# Antibody substitutions against the DisA DAC domain

A loop tyrosine, lying next to a phenylalanine, marked the site addressed on the DAC domain of the DNA integrity scanning protein DisA from Acetivibrio thermocellus. The site also offered acidic side chains, leucines and a stretch of loop with two glycines.

Target sequence: DDEIIEVLRMMAPGTSLREGLDNILLARTGALIVIGDSEKVLSLVDGGFYINKDYTPAHIYELAKMDGAIILSKDLKKILYANALLVPDTSIPTAETGTRHKTADRVAKQTGEVVVSISQRRNIITIYMGSRKYILRET

Starting antibody Fv: VH: QVQLQESGPGLVKPSQTLSLTCSFSGFSISSENYMPGWIRQPSGKGLEWLAHIYSIGRALYNPSLKSRLTISKDTSKNQVSLKITSVTAADTAVYFCARTNIKERYIDSWGQGTLVTVSS VL: DIQMTQSTSSLSASVGDRVTITCRASQSILDALNWYQQKPGKAVKLLIYWASNLQSGVPSRFSGSGSGTDYTLTISSLQQEDFATYFCQQSFRQRPTFGQGTKLEIK

In silico complex, binder last:
């Protein structure tokens, strides 16, 4: 329960992270964002750009225009990767149907980190935390 | 003080497997902050990255050599090893073990290097 | 992959000179550029990381600059111990690649 409260706080309206996510949502570009920079996450990256620059809402908005994943540091101060192919263990079960959502679900289960998927088609933000799934709506 | 020491055969015949070992002191290869790895330098030529290994055991390889490379670790000996199968004269080089910062991606420690010659 | 080019393979200079070594990337690497010093028989030494950050224990006469595709290593007042080969390396992509090296020889 404390874990859920922390996730909701980091994505609350008015936060820097929520501003970035809302900008991506409104631009309808979609995104796959991992919040967590442990070795468990970093070892799943295949390719992409390692940039290690300050996080801002404007930065993730621009980077989300590329395919692949964005990886943020756990403290939300840095963007470590963009355009990253995440290669989770495919034997991890998932009920999701789209590739982005399947990857997000598996990475969250495998690493225990928070993974955010933004669907350009459905215009929704989905949060994966371990085996949990949470959908943010505009209301 | 972190120290990296390569150990290798010196001379290997063509078609054989080259085996290298790097012993670390002052640093545990179980650390989640670093990736041990291997880089080589043929005589008079540039440096070529070969492989990194994460503390969890996953490896990343140079794609041009991937089919011939195996990197592994022995945490009880604090050692990282590299094997290169089917060697040719093109594999003659000085081989360095190295330690890369996982989050910053620069190589902060290198061994002195060990020469491996492949000759018939 | 990203090709790193050091157009000068060797450079001669005298003790006390200001020396500049250049490195060009085949695409923008957003300051993910590191510099290393190699002397025969010795471990390679990191000098500069992320284009301009001086590694701990490296003399302040070394500095790095540049952006985008073009980067430089500067030695402000060359010392006897500075003759070596200098390599740049990009860490922007997962596979690191290196420049060919610039050998600095003291006159």
């Amino acid at each position: 329960d404390d874990e859920i409260i922390e996730v909701l706080r980091m994505m609350a309206p008015g936060t820097s992270l929520r501003e970035g996510l809302d900008n991506i949502l409104l631009a309808r570009t979609g995104a796959l964002i991992v919040i967590g920079d442990s070795e468990k996450v970093l070892s799943l990256v295949d390719g992409g750009f390692y940039i290690n620059k300050d996080y801002t809402p404007a930065h993730i908005y621009e980077l989300a225009k590329m395919d692949g994943a964005i990886i943020l540091s756990k403290d939300l101060k840095k963007i470590l990767y963009a355009n990253a192919l995440l290669v989770p263990d495919t034997s991890i079960p998932t009920a999701e149907t789209g590739t982005r959502h399947k990857t997000a679900d598996r990475v969250a289960k495998q690493t225990g980190e928070v993974v955010v998927s933004i669907s350009q088609r459905r215009n929704i933000i989905t949060i994966y935390m371990g085996s949990r799934k949470y959908i943010l709506r505009e209301t | 003080q972190v120290q990296l020491q390569e150990s290798g055969p010196g001379l290997v015949k063509p078609s054989q497997t080259l085996s290298l070992t790097c012993s670390f002191s002052g640093f545990s290869i179980s650390s989640e902050n670093y990736m041990p790895g291997w880089i080589r330098q043929p005589s008079g030529k540039g440096l070529e990255w070969l492989a990194h290994i994460y503390s969890i055991g996953r490896a990343l390889y140079n794609p041009s050599l991937k089919s011939r490379l195996t990197i592994s670790k022995d945490t009880s000996k604090n050692q990282v090893s590299l094997k290169i199968t089917s060697v040719t004269a093109a594999d003659t080089a000085v081989y360095f073990c190295a330690r890369t910062n996982i989050k910053e991606r620069y190589i902060d420690s290198w061994g002195q290097g060990t020469l491996v010659t492949v000759s018939s | 992959d990203i090709q790193m080019t050091q157009s000068t393979s060797s450079l001669s200079a005298s003790v006390g000179d200001r020396v500049t070594i250049t490195c060009r990337a085949s695409q923008s690497i957003l300051d993910a550029l590191n510099w290393y010093q190699q002397k025969p028989g010795k471990a390679v030494k990191l000098l500069i990381y992320w284009a301009s950050n001086l590694q701990s224990g490296v003399p302040s006469r070394f500095s790095g600059s540049g952006s985008g595709t073009d980067y430089t290593l500067t030695i402000s007042s060359l010392q006897q111990e500075d003759f070596a080969t200098y390599f740049c390396q990009q860490s922007f992509r997962q596979r690191p690649t290196f420049g060919q090296g610039t050998k600095l020889e003291i006159k």

All structures and binding effects described here were computed, not measured. Antibody residues are labelled heavy or light and numbered sequentially along each chain; unlabelled residues belong to the target. Each variant was made from the baseline, the best design at that point, and compared with it.

## Variant 1

Heavy Ile56 to His, heavy Lys103 to Phe and light Ala32 to Phe were together predicted to be very harmful. In the starting design, heavy Lys103 (CDR-H3) formed a salt bridge with Asp37, heavy Ile56 (CDR-H2) rested against Ser43, and light Ala32 (CDR-L1) grazed Tyr50. The variant could not be placed reliably, so lost charge pairing and crowding near Tyr50 were only possible explanations.

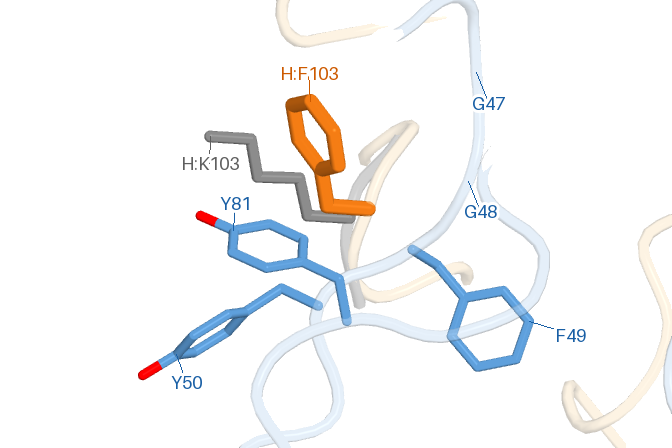
Heavy Lys103 to Phe near target Phe49, Tyr50 and Tyr81, with the old binder laid onto the new pose, the old side chain gray, the new one orange and target residues blue. In every panel, a dashed line is a polar contact in that particular model; a bond that most other predictions lack is treated as absent in the text.

## Variant 2

Heavy Lys103 to Arg, heavy Tyr106 to Ile and light Gln94 to Leu were predicted to be helpful, and all three entered the baseline. Heavy Arg103 kept the Asp37 salt bridge and added a hydrogen bond to that residue's backbone, as its multiple donor groups allow. Heavy Arg105 gained a hydrogen bond to Tyr81.

In CDR-L3, light Leu94 still touched Asp46 but gave up glutamine's bonds to the Val45 and Gly47 backbone. Heavy position 106 (CDR-H3) made no lasting contact with either side chain. No single substitution could be credited.

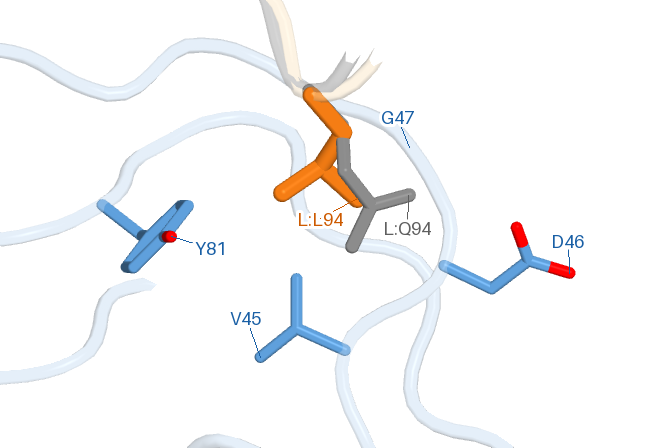
Light Gln94 to Leu beside target Val45, Asp46, Gly47 and Tyr81.

## Variant 3

Pairing heavy Glu32 to Ser with heavy Ile102 to Leu was predicted to be harmful. The serine removed a negative charge in CDR-H1 close to Glu39, and the CDR-H3 leucine lay against Glu39 and Leu42 as isoleucine had. Neither local change explained the setback. The cost may have arisen elsewhere, since heavy Tyr54 lost its contacts with Leu42 and heavy Arg105 its bond to Tyr81.

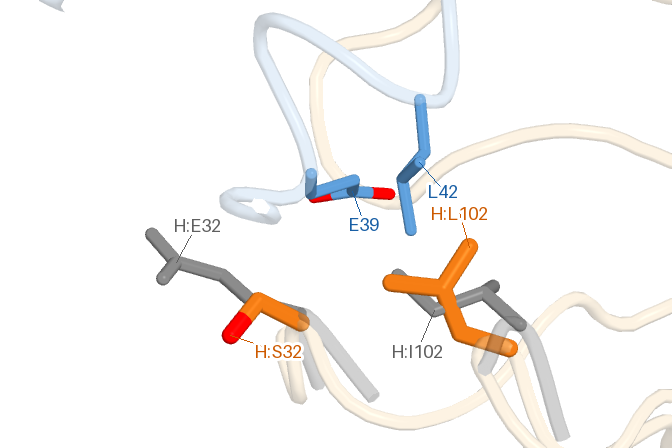
Heavy Ile102 to Leu and heavy Glu32 to Ser with target Glu39 and Leu42.

## Variant 4

Two arginines were shortened, heavy Arg58 to Lys and heavy Arg103 to Lys, with an effect predicted to be harmful. Heavy Lys58 (CDR-H2) held on to Ser43 but no longer reached Leu44. Heavy Lys103 kept the Asp37 salt bridge without the bond to its backbone, and the link from heavy Arg105 to Tyr81 also went. Charge was unchanged, suggesting that arginine's reach or hydrogen bonding mattered in this pose.

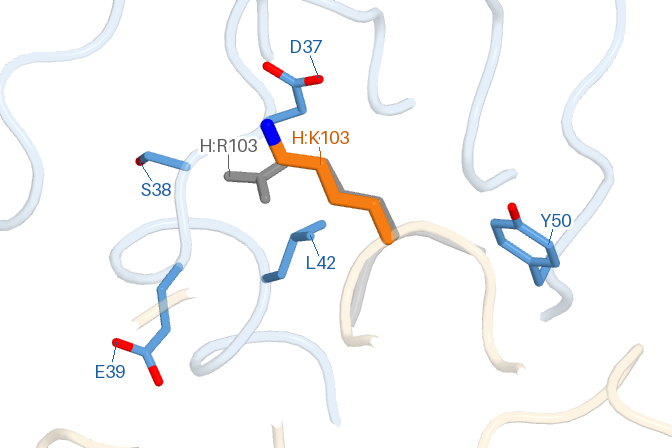
Heavy Arg103 to Lys near target Asp37, Leu42 and Tyr50.

## Variant 5

Heavy Leu60 to Arg, heavy Ile102 to Leu and heavy Arg103 to Lys were predicted to be harmless but no improvement, so the baseline stayed. The antibody shifted, and heavy Arg60 (CDR-H2) bonded to the Ser43 backbone, where leucine had made no stable contact. Heavy Leu102 remained on Glu39 and Leu42. Heavy Lys103 kept its salt bridge, touched Leu42 and switched its backbone hydrogen bond from Tyr50 to Tyr81. These new contacts may have offset any cost of the lysine.

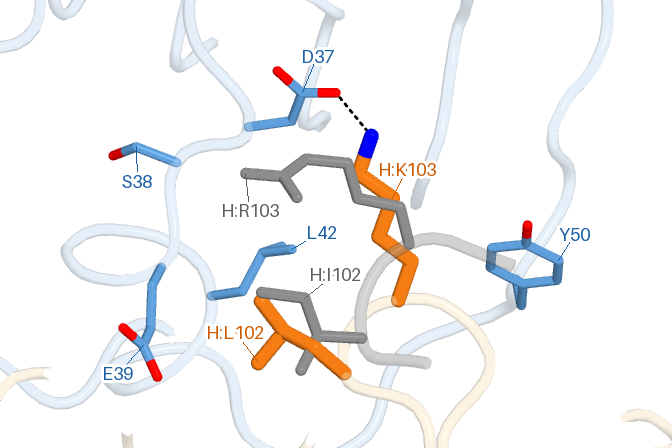
Heavy Arg103 to Lys and heavy Ile102 to Leu with target Asp37, Glu39, Leu42 and Tyr50.

## Variant 6

The prediction for heavy Arg58 to Lys with heavy Arg105 to Gln was roughly neutral, and neither was kept. The lysine again held Ser43 and lost Leu44. In CDR-H3, heavy Gln105 reproduced arginine's contact with Tyr50 and its hydrogen bond to Tyr81, so a neutral polar side chain seemed sufficient in this pose.

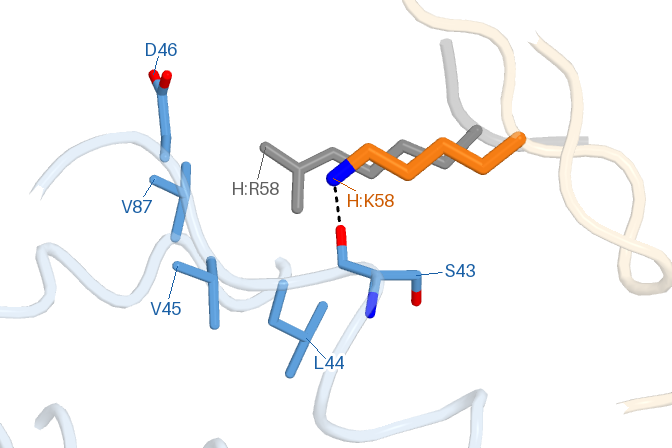
Heavy Arg58 to Lys beside target Ser43 and Leu44.

## Variant 7

Heavy Glu32 to Ser, heavy Ile102 to Leu and light Leu94 to Ile were predicted to be slightly helpful, giving a new baseline. As in variant 3, the like charge near Glu39 disappeared and heavy Leu102 kept isoleucine's partners. Light position 94 moved its contact from Asp46 to Tyr81.

Only light Ile94 separated this design from variant 3, so it accounted for the reversal in this background. Its branch close to the backbone may have fitted better against the Tyr81 ring.

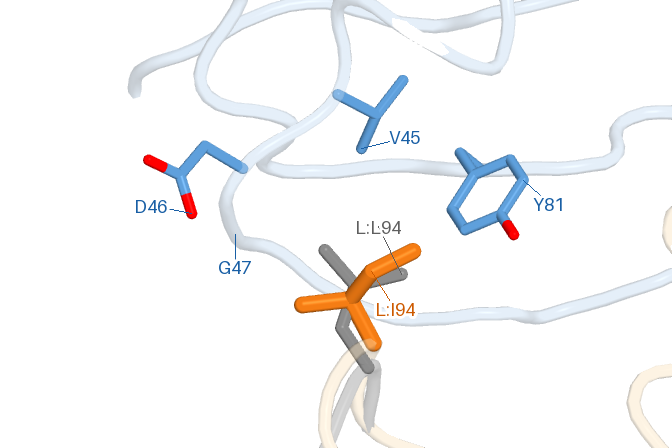
Light Leu94 to Ile near target Asp46 and Tyr81.

## Variant 8

Combining heavy Arg58 to Lys with heavy Leu60 to Arg was predicted to be harmless, without enough benefit to change the baseline. Heavy Lys58 lost its packing against Ser43 and Leu44 but still bonded to the Ser43 backbone. Heavy Arg60, replacing a leucine that had only brushed Asp46, bonded there too. In the shifted pose, heavy Arg103 reached Leu42 and Leu80 while CDR-H3 lost contacts with Tyr50, apparently an even trade.

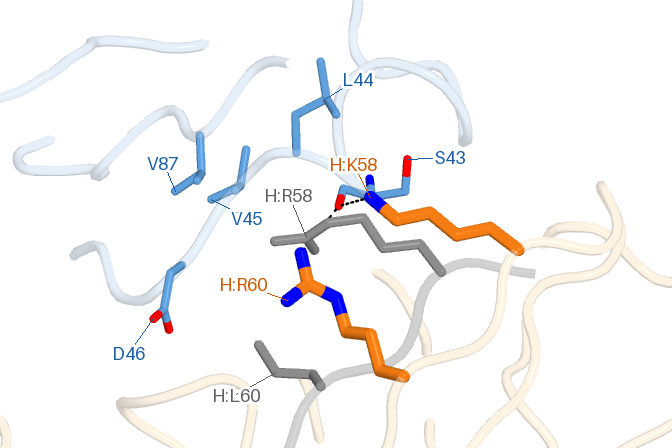
Heavy Arg58 to Lys and heavy Leu60 to Arg with target Ser43, Leu44 and Asp46.

## Variant 9

Heavy Arg103 to Tyr and light Trp50 to Phe were predicted to be helpful, and both were carried forward. Heavy Tyr103 gave up the salt bridge but hydrogen bonded to both the side chain and backbone of Asp37. It also nestled against Leu42, Tyr50 and Leu80 and made a backbone hydrogen bond to Tyr81. A ring tipped with a hydroxyl plausibly suited this hydrophobic patch with its acidic edge.

The smaller light Phe50 (CDR-L2) kept Tyr50 and released Asn52. The pose shifted, bringing a backbone bond between heavy Ile56 and Glu39. The two substitutions were not tested separately.

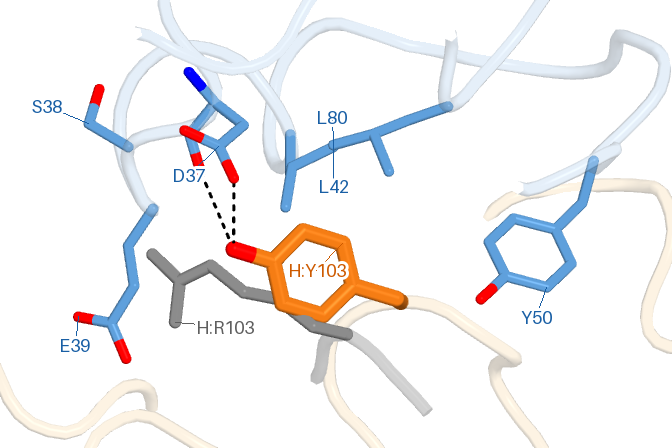
Heavy Arg103 to Tyr among target Asp37, Leu42, Tyr50 and Leu80.

## Variant 10

Heavy Arg58 to Lys, heavy Leu60 to Arg and heavy Tyr103 to Lys were predicted to be severely harmful. In the baseline, heavy Arg58 touched Lys40 and bonded to Ser43, heavy Leu60 had no persistent partner, and heavy Tyr103 covered the hydrophobic patch. No trustworthy complex emerged for the variant. The first two substitutions had been tolerated in variant 8, which pointed to loss of the tyrosine, although that comparison involved a different baseline.

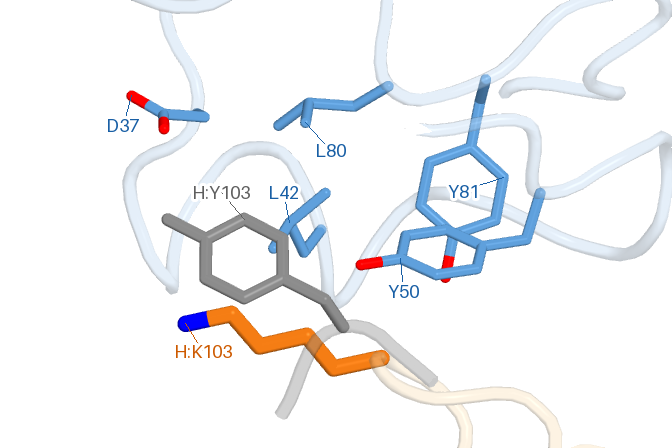
Heavy Tyr103 to Lys with target Asp37, Leu42, Tyr50, Leu80 and Tyr81.

## Variant 11

For heavy Tyr54 to His, heavy Leu102 to Tyr and light Phe92 to Tyr, the predicted effect was very harmful. Heavy Tyr54 (CDR-H2) and heavy Leu102 had covered the helix bearing Glu39, while light Phe92 (CDR-L3) lay along Gly47 and Gly48. A bulky ring at heavy position 102 may have crowded the helix, but the variant's placement was too uncertain to show a cause.

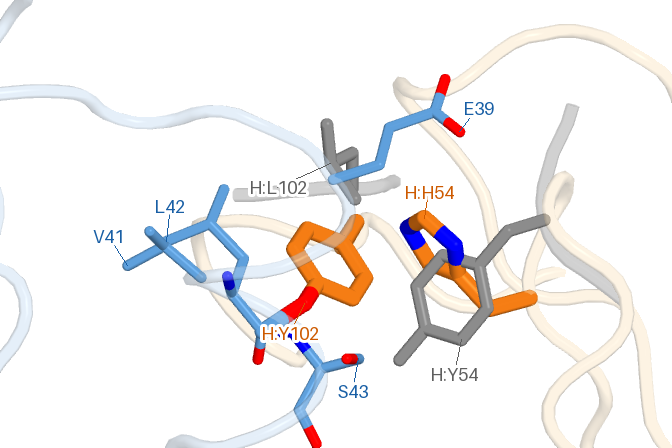
Heavy Leu102 to Tyr and heavy Tyr54 to His near target Glu39, Leu42 and Ser43.

## Variant 12

Heavy Ser32 to Asn, heavy Tyr54 to Thr and heavy Arg58 to Asn were predicted to be harmful. Heavy position 32 only skimmed Glu39 before and after. Heavy Thr54 made a hydrogen bond to Glu39 in place of the ring's packing against Glu39 and Ser43. Heavy Asn58 lost Lys40 and scarcely reached Ser43, and the salt bridge from light Arg93 to Asp46 also vanished. The shorter side chains probably covered the helix less well.

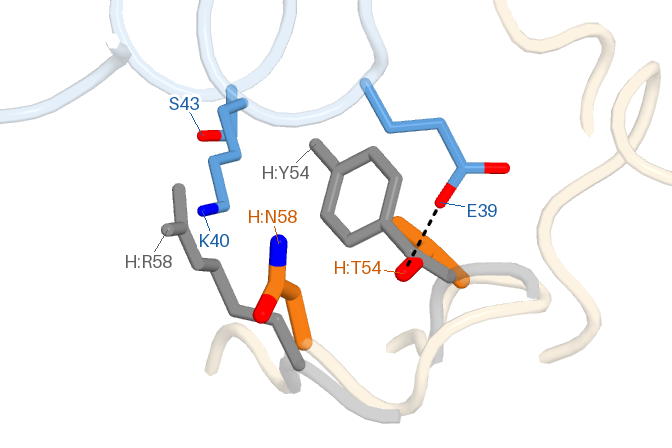
Heavy Tyr54 to Thr and heavy Arg58 to Asn beside target Glu39, Lys40 and Ser43.

## Variant 13

Together, heavy Arg105 to Asn and light Phe50 to Trp were predicted to be strongly harmful. In this baseline, heavy Arg105 bonded to the backbone of Leu42 and Val45, whereas the shorter asparagine leaned on Tyr50. Light Trp50 kept Tyr50 and regained Asn52, the pose moved, and heavy Tyr103 lost its bond to the Asp37 backbone. Either the missing arginine or the larger ring could have driven the rearrangement.

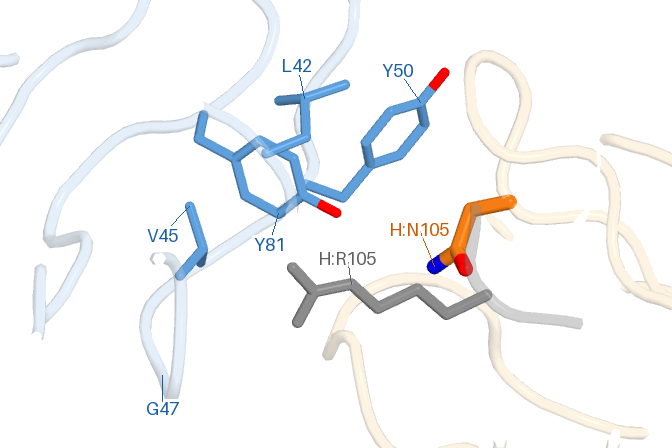
Heavy Arg105 to Asn with target Leu42, Val45 and Tyr50.

## Variant 14

Heavy Ile56 to Asn and light Phe50 to Ile were predicted to be harmless, bringing no clear gain, and were not retained. Heavy Asn56 lost packing against Glu39 but preserved the backbone hydrogen bond, which needs no particular side chain. Light Ile50 met Tyr50 as phenylalanine had, suggesting that an aromatic ring was not essential there.

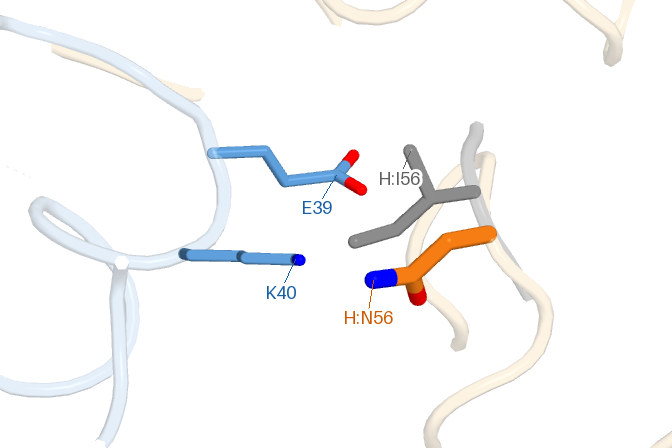
Heavy Ile56 to Asn near target Glu39 and Lys40.

## Variant 15

The set of heavy Arg105 to Gln, heavy Ile106 to Tyr and light Ile94 to Gln was predicted to be very harmful. Heavy Gln105 bonded to Tyr81 instead of the Leu42 and Val45 backbone, and heavy position 106 still lacked a steady partner. Where isoleucine had lain against Ser43 and Asp46, light Gln94 added bonds to the Ser43 and Val45 backbone, but neighbouring light Arg93 lost its Asp46 salt bridge.

Heavy Gln105 had been tolerated in variant 6. If it contributed here, the likely reason was that the arginine had since taken on a different role.

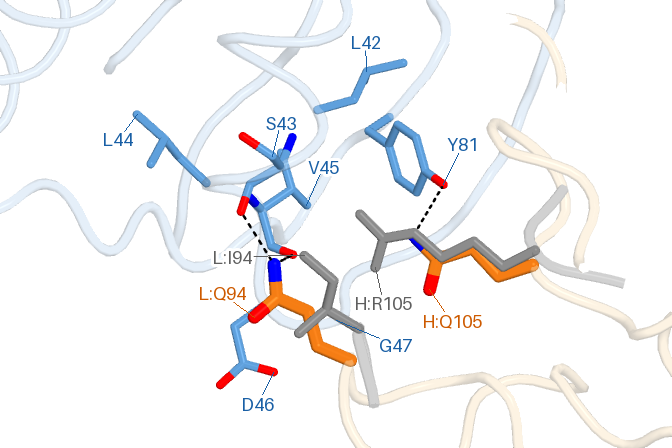
Light Ile94 to Gln and heavy Arg105 to Gln among target Leu42, Ser43, Val45, Asp46 and Tyr81.

## Variant 16

Heavy Arg58 to Lys, heavy Tyr103 to Lys and heavy Glu104 to Gln were predicted to be highly harmful. The pose shifted, and heavy Lys58 kept contact with Ser43 but left Lys40. Heavy Gln104 (CDR-H3) only grazed Tyr50, against which glutamate had rested. Heavy Lys103 restored the Asp37 salt bridge but lacked tyrosine's packing against Leu42, Tyr50 and Leu80. Charge pairing apparently could not make up for the combined losses.

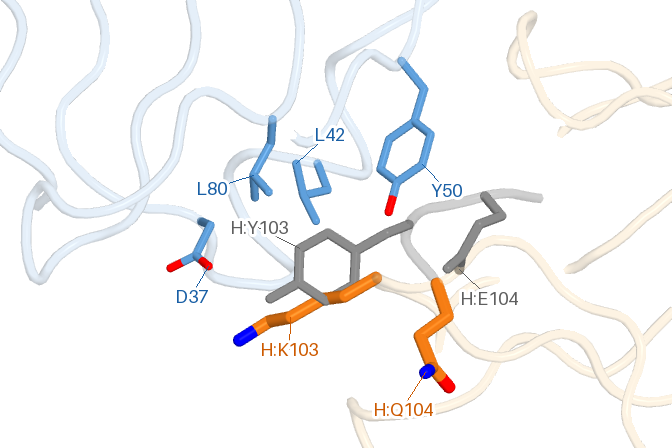
Heavy Tyr103 to Lys and heavy Glu104 to Gln with target Asp37, Leu42, Tyr50 and Leu80.

## The final design

Variant 9 was the best overall and was predicted to bind far better than the start, with moderate confidence in its modelled interface. Its net substitutions were heavy Glu32 to Ser, heavy Ile102 to Leu, heavy Lys103 to Tyr, heavy Tyr106 to Ile, light Trp50 to Phe and light Gln94 to Ile.

Final sequence: VH: QVQLQESGPGLVKPSQTLSLTCSFSGFSISSSNYMPGWIRQPSGKGLEWLAHIYSIGRALYNPSLKSRLTISKDTSKNQVSLKITSVTAADTAVYFCARTNLYERIIDSWGQGTLVTVSS VL: DIQMTQSTSSLSASVGDRVTITCRASQSILDALNWYQQKPGKAVKLLIYFASNLQSGVPSRFSGSGSGTDYTLTISSLQQEDFATYFCQQSFRIRPTFGQGTKLEIK

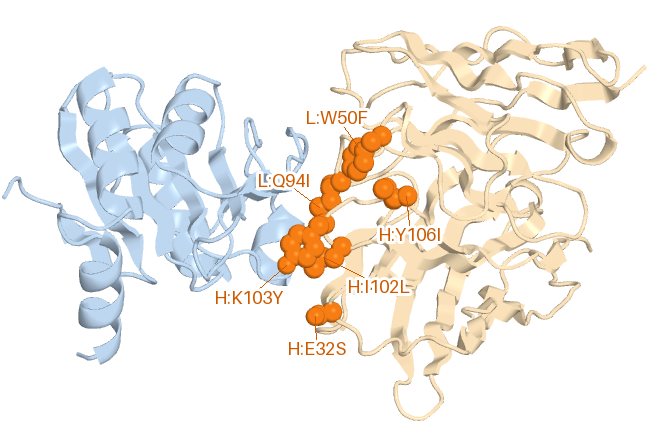
The whole final complex, with the target pale blue, the binder pale orange and side chains that differ from the start as orange spheres.

## What the predictions favored

In CDR-H3, the predictions favored tyrosine at heavy 103, joining Asp37 to the patch of Leu42, Tyr50 and Leu80. Alongside it they favored an aliphatic residue at heavy 102 and arginine at heavy 105, long enough to reach the target backbone. Heavy Tyr54, heavy Ser55 and heavy Arg58 supplied packing and hydrogen bonds along the helix from Glu39 to Ser43.

On the light chain, the favored arrangement placed light Phe92 along the two glycines, light Arg93 opposite Asp46 and a branched isoleucine at light 94. Either phenylalanine or isoleucine served at light 50 against Tyr50.

Once this pose was established, the predictions disfavored combinations that put lysine at heavy 103, shortened heavy 105, shrank heavy 54 and 58 together, or enlarged heavy 102. Each of these warnings came from substitutions made in groups, so none convicted a single residue.